# Antibody Fv variants against a bacterial DUF465 domain-containing protein

Target, a bacterial DUF465 domain-containing protein: MQFLDETERIVAESLLSSDENFKKIYNEHIEIDKLLNKYSTKPFLTPEEQKAIKELKLKKLYGNDIMKKIVREKIAVK

Starting Fv, numbered sequentially along each chain: VH: DVQLQQSGAELVRPGASVKLSCKASGYIFTDYPMHWVKQTPVHGLEWIGAIDPKNGETAYSQKFKGKATKTADKSSSTAYMELRSLTSEDSAVYYCTIGGFFLGYLAYWGQGTLVTVSS VL: DIVMTQSPKSMSMSVGERVTLSCKASENIVYKLSWYQQKPEQSPKLLIYGVDFRHTGVPDRFTGSGSATDFTLTLSSVQAEDLADYYCGQSDYLTATFGAGTKLELK

Modelled complex:
């Protein structure tokens, strides 16, 4: 979880074991990364592939924001 | 554990309407669109439409516009589909299913509801 | 609406044989292709998403491949428990479409 600082990562790891919704969001974030990695190794991308990669990158950023918000809300309760 | 529990089998007359339900548990209902799928031996799986329970946004396959109406009740975590003006062609098993949070693959399926339209 | 075309409609196989199922999309769907297995009297189950990624618990003998409009599901060595209907599907947040399915039967 490279988008989180060290304190946030500790909380996120706890949430992965205790919060089923956070776990589902995280797992889909990993699936987005698998798709992005698949296309990042290609020497040539078609226009359709370029559009799809842009959409995946936007979904990844949105997923980062949601997970960071959940983690920061958990920290703020303390 | 994600579960989608569908309402029981329906035996209905031509021209009537039926309202099917799909009760969700084990996840946050408003985070995942609910899809509905028709299955017959002739056509296999046919997508009917979907609803985003967070904001009520719907989409329908062209074939099912005017036939199916979808709603969602956040307070009970239940999605509904009403089929109207039933004919024998509407006899089928109907599934509810959810996609991923960002990716749309359909990972979790209800047990199906058999609808039989008989004269 | 995107149209998904599957072939063959059915096939009869012996245990241990290699099976290849075809799926063609009416337009370029890039990575938005999934494969579903449906055993008799059961709900569909997700096998493959993103063209070639196995869903959790799916055996290694199932392999997805293809790109753009042409996609393949391969079973390297068919088991008796693999006798089912197989559907490809294109899906996104609020949309989905399915092929008509391929029935895999035991000889």
């Amino acid at each position: 979880m490279q988008f989180l600082d060290e304190t946030e990562r500790i909380v996120a790891e706890s949430l992965l074991s205790s919060d089923e919704n956070f776990k589902k969001i995280y797992n889909e974030h990993i699936e987005i990364d698998k798709l992005l990695n698949k296309y990042s190794t290609k020497p040539f991308l078609t226009p359709e592939e370029q559009k799809a990669i842009k959409e995946l990158k936007l979904k990844k950023l949105y997923g980062n924001d949601i997970m960071k918000k959940i983690v920061r809300e958990k920290i703020a309760v303390k | 554990d994600v579960q989608l529990q569908q309402s029981g089998a329906e035996l209905v007359r031509p021209g009537a309407s039926v309202k099917l339900s799909c009760k969700a548990s084990g996840y946050i209902f408003t985070d995942y669109p609910m899809h509905w799928v028709k299955q017959t031996p002739v056509h296999g799986l046919e997508w009917i439409g979907a609803i985003d329970p967070k904001n009520g946004e719907t989409a329908y396959s062209q074939k099912f516009k005017g036939k199916a109406t979808k709603t969602a009740d956040k307070s009970s975590s239940t999605a509904y589909m009403e089929l109207r003006s039933l004919t024998s062609e509407d006899s089928a098993v109907y599934y509810c299913t959810i996609g991923g949070f960002f990716l749309g693959y359909l990972a979790y399926w209800g047990q199906g509801t058999l609808v039989t339209v008989s004269s | 609406d995107i149209v998904m075309t599957q072939s063959p409609k059915s096939m009869s196989m012996s245990v241990g044989e290699r099976v290849t199922l075809s799926c063609k999309a009416s337009e370029n769907i890039v990575y938005k292709l999934s494969w579903y297995q449906q055993k008799p009297e059961q709900s569909p189950k997700l096998l493959i998403y993103g063209v070639d990624f196995r869903h959790t618990g799916v055996p290694d003998r199932f392999t997805g491949s293809g790109s753009a409009t042409d996609f393949t599901l391969t079973l390297s060595s068919v088991q008796a428990e693999d006798l089912a209907d197989y559907y490809c599907g294109q899906s996104d947040y609020l949309t989905a479409t399915f092929g008509a399915g391929t029935k895999l039967e035991l000889k």

All structures and binding outcomes here are computed predictions, with no experimental measurements behind them.

## The heavy CDR-H3 tip and neighboring light-chain positions

The first variant is heavy p.Leu103His. Leu103 packs against target Glu28, Glu31, Ile32 and Leu35, and its backbone hydrogen-bonds to Glu28. Judged against the starting design, the replacement confers greatly diminished predicted binding. No reliable pose emerges; a polar ring probably suits the Ile32 and Leu35 surface poorly. The starting design remains the template, the best design so far.

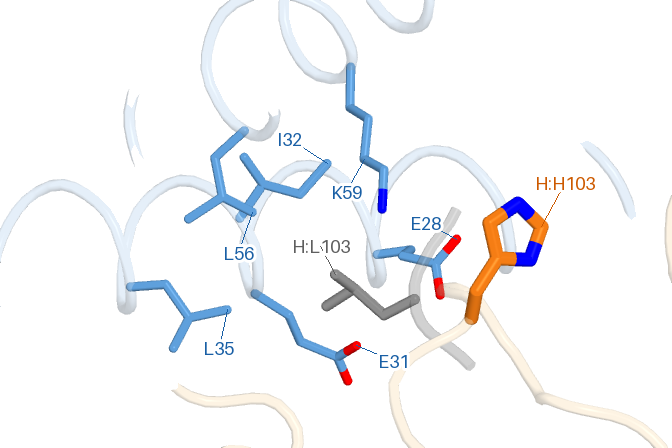
Heavy p.Leu103His overlaid on the earlier pose, with the old side chain gray, the new one orange and target residues, including Glu28, Ile32 and Leu35, blue. In every panel, a dashed line is a polar contact in that particular model; only those that persist from model to model count as bonds in the text.

Light p.Gly50Tyr adds a ring in CDR-L2, where glycine only grazes target Leu35 and Lys38. It seems, in the prediction, to hurt binding badly. The complex cannot be placed with confidence, perhaps because the ring lacks room.

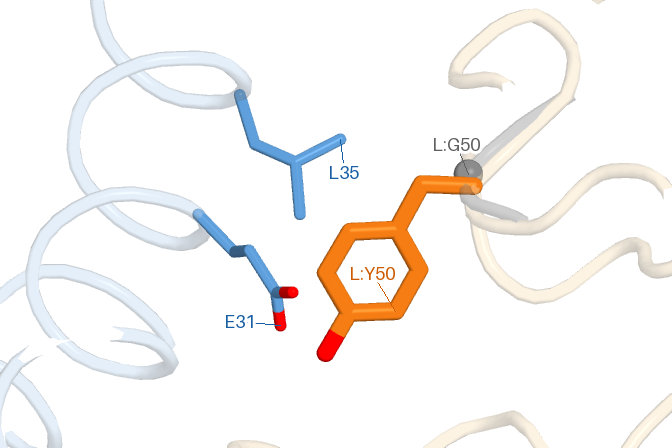
Light p.Gly50Tyr overlaid on the earlier pose near target Glu31 and Leu35.

Light p.Gly50Met puts a flexible chain at the same lightly touching position. This variant is expected to bind more weakly than the template. Its pose is also uncertain, though the smaller penalty would fit methionine accommodating a tight space better than tyrosine.

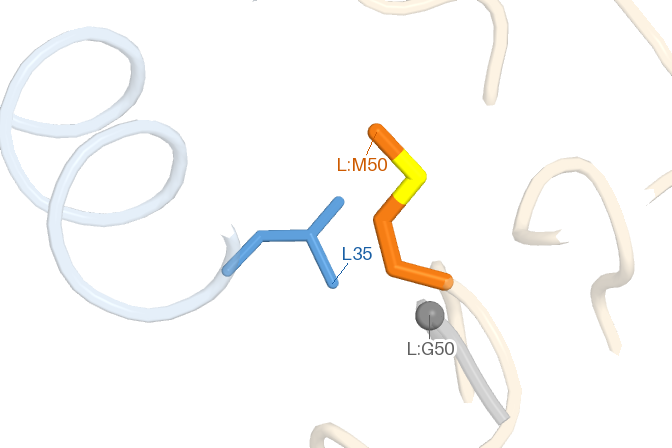
Light p.Gly50Met beside target Leu35.

Light p.Lys32His replaces a CDR-L1 lysine that forms a salt bridge with target Glu55. Upon this replacement, the complex is predicted to form far less readily. No dependable pose results. Histidine, shorter and mostly uncharged, probably cannot sustain the bridge.

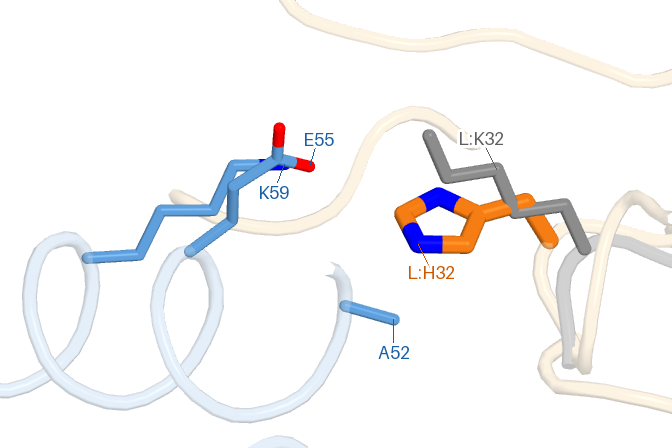
Light p.Lys32His near target Ala52, Glu55 and Lys59.

Heavy p.Leu103Val and p.Tyr108Glu come together, shortening the leucine against target Ile32 and Leu35 and changing a tyrosine that brushes Lys24. Per the model, binding moves sharply downward. The pose is unresolved. Valine may fall short of the hydrophobic surface, but either replacement could be responsible.

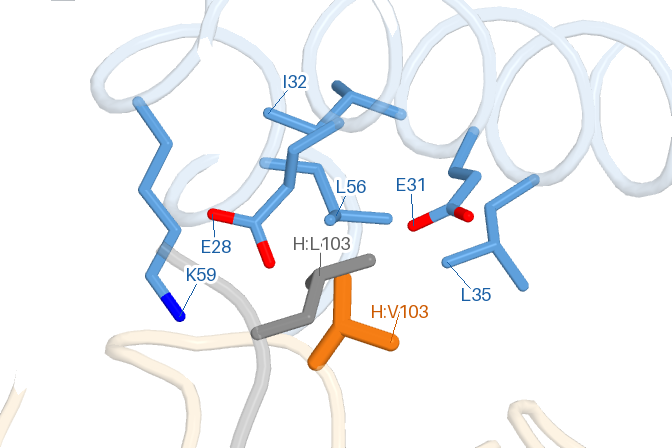
Heavy p.Leu103Val overlaid on the earlier pose near target Glu31, Ile32 and Leu35.

Heavy p.Phe102Leu removes a ring that packs against target Glu28, Ile32, Lys59, Tyr62, Gly63 and Ile66, while the residue's backbone hydrogen-bonds to Glu28 and Lys59. The replacement renders the modelled binder much less sticky. With no trustworthy pose to inspect, the loss of broad packing is only a plausible cause in this template.

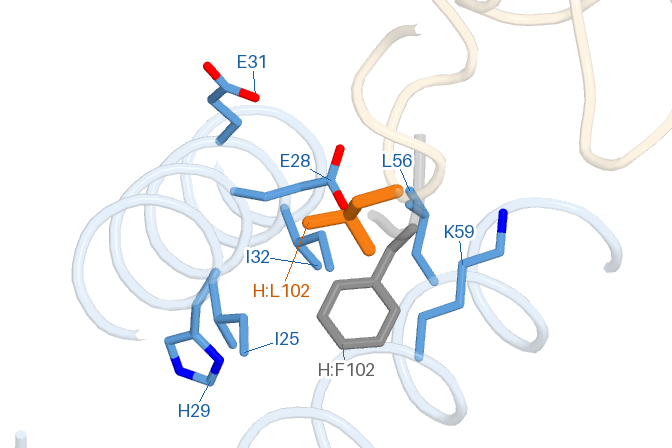
Heavy p.Phe102Leu overlaid on the earlier pose near target Glu28, Ile32 and Lys59.

## The base and tip of CDR-H3

Heavy p.Gly100Thr and p.Ala107Asp alter the two flanks of the loop. Gly100 scarcely reaches target Glu28, and Ala107 has no lasting target contact. Judged against the template, the pair confers improved predicted binding. Thr100 now packs against Glu28, and Asp107 just reaches Lys24. Threonine may steady the loop and aspartate may attract the lysine, but their contributions cannot be separated. This variant becomes the template.

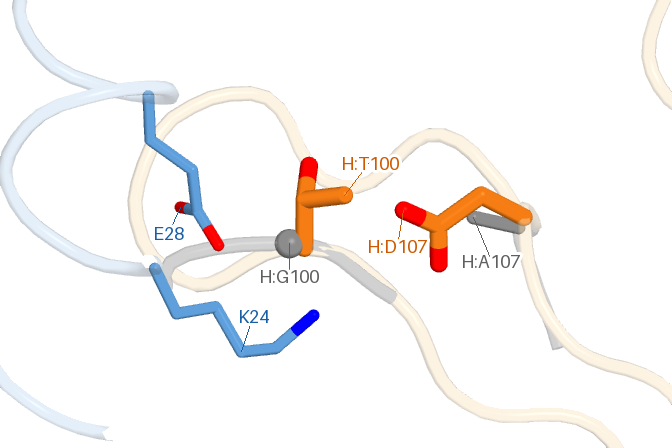
Heavy p.Gly100Thr and p.Ala107Asp with target Lys24 and Glu28.

Heavy p.Phe102Leu returns on the new template, where the ring lies against target Glu28, Ile32, Lys59 and Gly63. Here it seems about neutral for predicted binding. Leucine keeps the backbone bonds and the packing on Glu28 and Ile32, giving up the rest, while heavy Leu103 gains a backbone bond to Glu28. The changed loop flanks may make the ring less necessary, so a replacement's cost can depend on its surroundings. The template keeps Phe102.

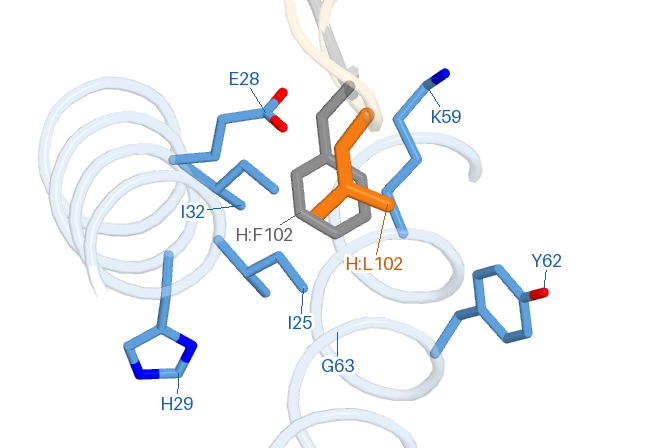
Heavy p.Phe102Leu near target Glu28, Ile32, Lys59 and Gly63.

Heavy p.Phe102Val shrinks that same ring further, and light p.Gly50Val enlarges the glycine skimming target Leu35 and Lys38. The variant is expected to bind more weakly than the template. Heavy Val102 loses the backbone bond to Lys59 and the Gly63 contact. Light Val50 packs on Leu35, but heavy Leu103 leaves that residue, and heavy Thr100 and light Tyr31 lose their packing on Glu28 and Ala52, respectively. New contacts from heavy Leu103 to Glu28 and light Tyr49 to Glu31 apparently do not compensate. Neither valine can be blamed alone.

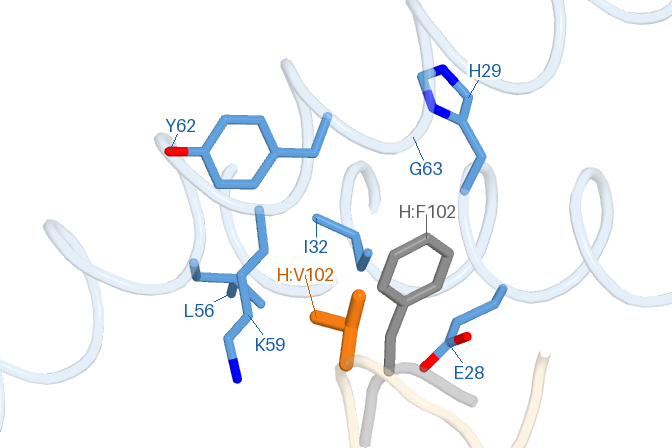
Heavy p.Phe102Val near target Glu28, Ile32, Lys59 and Gly63.

## Light-chain contacts and the adjoining heavy loop

Heavy p.Leu103Lys is paired with light p.Val30Gln. The leucine rests on target Glu31, Ile32 and Leu35, and the valine on Tyr39, Glu48, Glu49 and Ala52. Upon these replacements, the complex is predicted to form much less readily. No credible pose is found. Both put polar groups at packing positions, which probably costs more than any attraction to nearby glutamates returns.

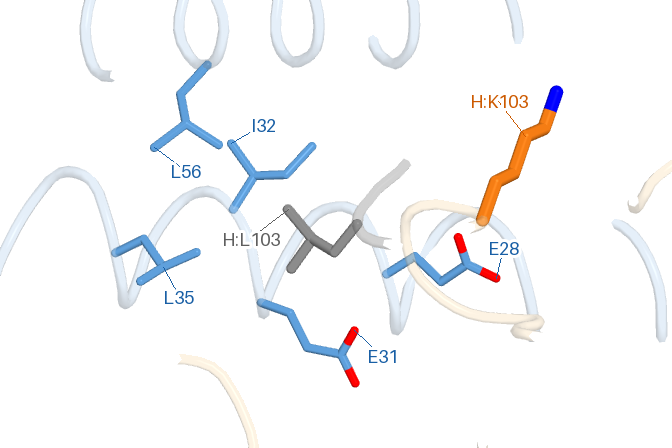
Heavy p.Leu103Lys overlaid on the earlier pose near target Glu31, Ile32 and Leu35.

Light p.Tyr49Asp changes a framework tyrosine that lies against target Glu31. Per the model, binding falls steeply relative to the template. The pose is undetermined, but losing the ring and placing a negative charge beside glutamate are both likely penalties.

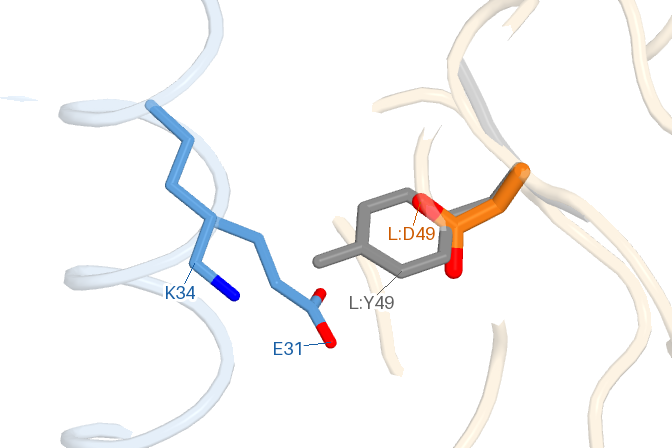
Light p.Tyr49Asp overlaid on the earlier pose near target Glu31 and Lys34.

Heavy p.Phe102Thr replaces the ring spanning target Ile32, Lys59 and Gly63, while light p.Asp52Lys reverses the charge of a salt-bridge partner of Lys38. Together they render the modelled binder far less sticky. No firm pose is obtained. Reduced hydrophobic packing, repulsion between lysines, or both could explain this.

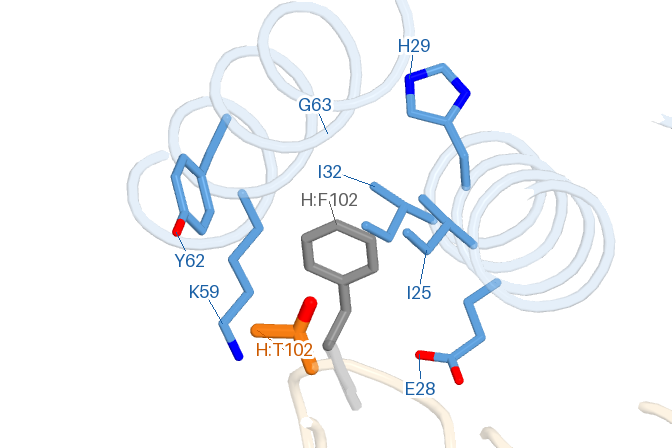
Heavy p.Phe102Thr overlaid on the earlier pose near target Glu28, Ile32 and Lys59.

Heavy p.Tyr105Trp and light p.Tyr49Val change tyrosines that both pack on target Glu31; the heavy one also hydrogen-bonds to it. Judged against the template, they confer greatly diminished predicted binding. The arrangement of the complex is uncertain. Tryptophan lacks the hydroxyl and valine has less reach, so either might disrupt the fit around Glu31.

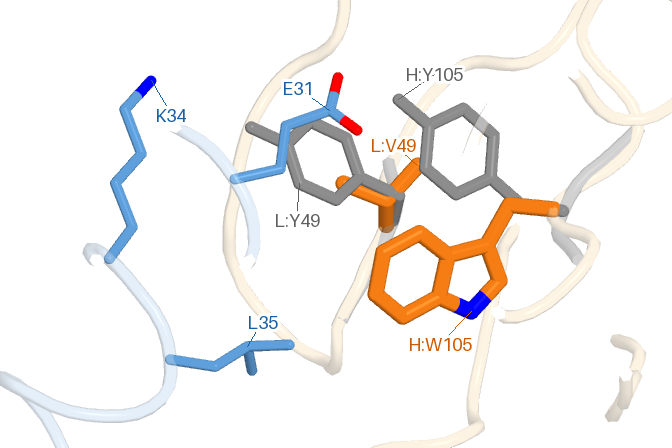
Heavy p.Tyr105Trp and light p.Tyr49Val overlaid on the earlier pose near target Glu31, Lys34 and Leu35.

Light p.Phe53Pro replaces a CDR-L2 ring lying across target Lys34, Leu35 and Lys38. It seems to hurt predicted binding. Proline makes no persistent target contact, probably because it is too short to cover the leucine and the hydrocarbon stems of the lysines. The template is unchanged.

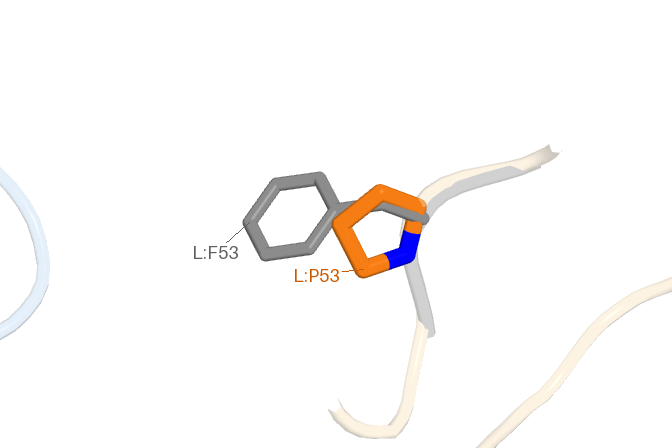
Light p.Phe53Pro, with the old binder overlaid on the new pose and no target residue close enough to draw.

## Heavy positions 101 and 102

Heavy p.Phe101Tyr and p.Phe102Tyr each add a hydroxyl. Phe101 packs on target Tyr62 and Ile66 and bonds to Glu28 through its backbone; Phe102 covers Glu28, Ile32, Lys59 and Gly63. The variant is expected to bind on par with the template. Both residues keep their backbone bonds. Tyr101 loses its packing, while Tyr102 adds a Tyr62 contact and a hydrogen bond to the Gly63 backbone. These effects may cancel, or each may matter little. Neither replacement is carried forward.

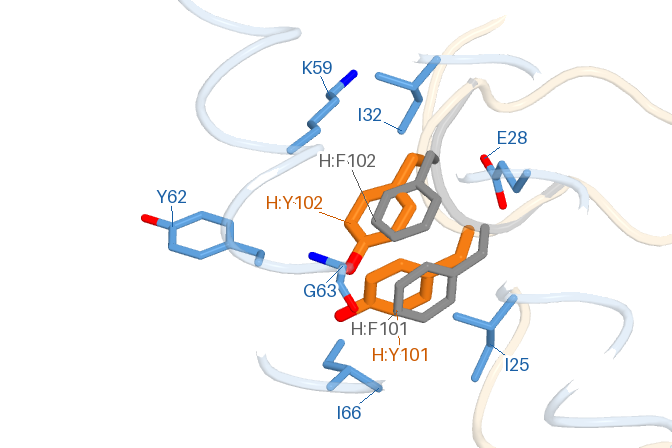
Heavy p.Phe101Tyr and p.Phe102Tyr near target Glu28, Tyr62, Gly63 and Ile66.

Heavy p.Phe101Leu changes only the ring against target Tyr62 and Ile66. Upon this replacement, the complex is predicted to form more readily. Leu101 keeps the backbone bond to Glu28 but loses the ring's packing. Heavy Leu103 gains packing and a backbone bond to Glu28, heavy Thr100 stops packing there, and heavy Asp1 comes close to the like-charged Glu20. These mixed changes do not clearly explain the gain, though a smaller side chain may let the loop seat better. This variant becomes the template.

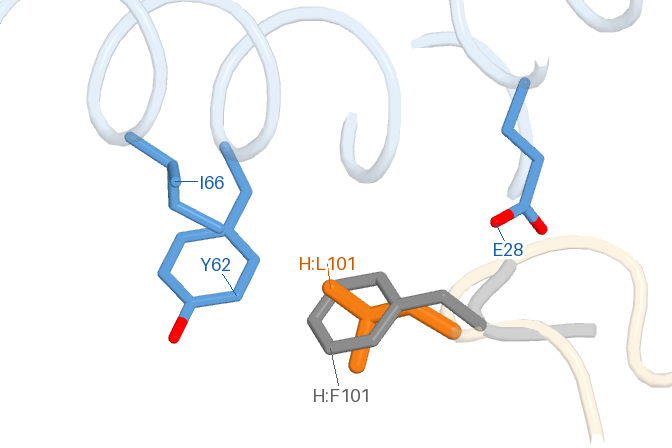
Heavy p.Phe101Leu with target Glu28, Tyr62 and Ile66.

## The whole interface

The best design carries heavy p.Gly100Thr, p.Phe101Leu and p.Ala107Asp, with the light chain unchanged. It is predicted to bind far better than the starting Fv, and its interface is modelled with confidence. In this complex, heavy Thr100 hydrogen-bonds to target Glu28, and heavy Asp107 forms a salt bridge with Lys24.

Final sequence: VH: DVQLQQSGAELVRPGASVKLSCKASGYIFTDYPMHWVKQTPVHGLEWIGAIDPKNGETAYSQKFKGKATKTADKSSSTAYMELRSLTSEDSAVYYCTIGTLFLGYLDYWGQGTLVTVSS VL: DIVMTQSPKSMSMSVGERVTLSCKASENIVYKLSWYQQKPEQSPKLLIYGVDFRHTGVPDRFTGSGSATDFTLTLSSVQAEDLADYYCGQSDYLTATFGAGTKLELK

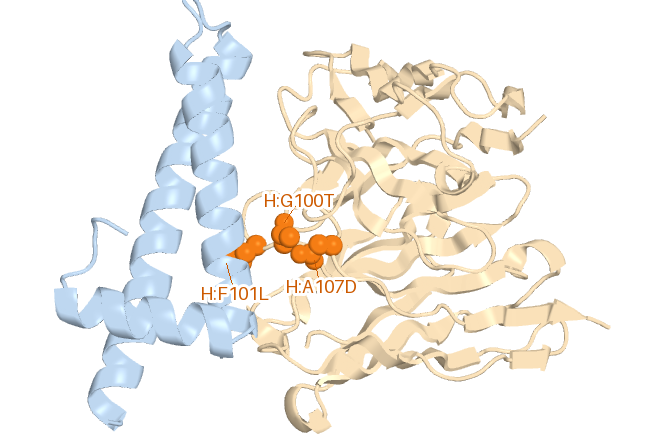
The final complex, with the target pale blue, the binder pale orange and side chains that differ from the start as orange spheres.

The predictions favor a CDR-H3 whose backbone at heavy positions 101 to 103 bonds to target Glu28, with position 102 also bonding to Lys59. Heavy 103 does best as leucine against Ile32 and Leu35. Heavy 102 suits phenylalanine, with leucine tolerated once Thr100 and Asp107 are present, and tyrosine tolerated alongside Tyr101. At heavy 101, leucine is preferred to phenylalanine. Thr100 and Asp107 are supported as a pair.

Around this core, the predictions favor keeping heavy Tyr105 and light Tyr49 against target Glu31, light Phe53 across Lys34, Leu35 and Lys38, and light Asp52 opposite Lys38. Light Val30 is best retained, although it was changed only in a paired variant, as were heavy Tyr105 and light Asp52. Light Lys32 is preferred to histidine, even though its bridge to Glu55 is absent from the final model. The changes to avoid are bulk at light Gly50, polar or charged side chains at heavy 103, and an acidic residue facing Glu31, with small branched residues at heavy 102 also suspect.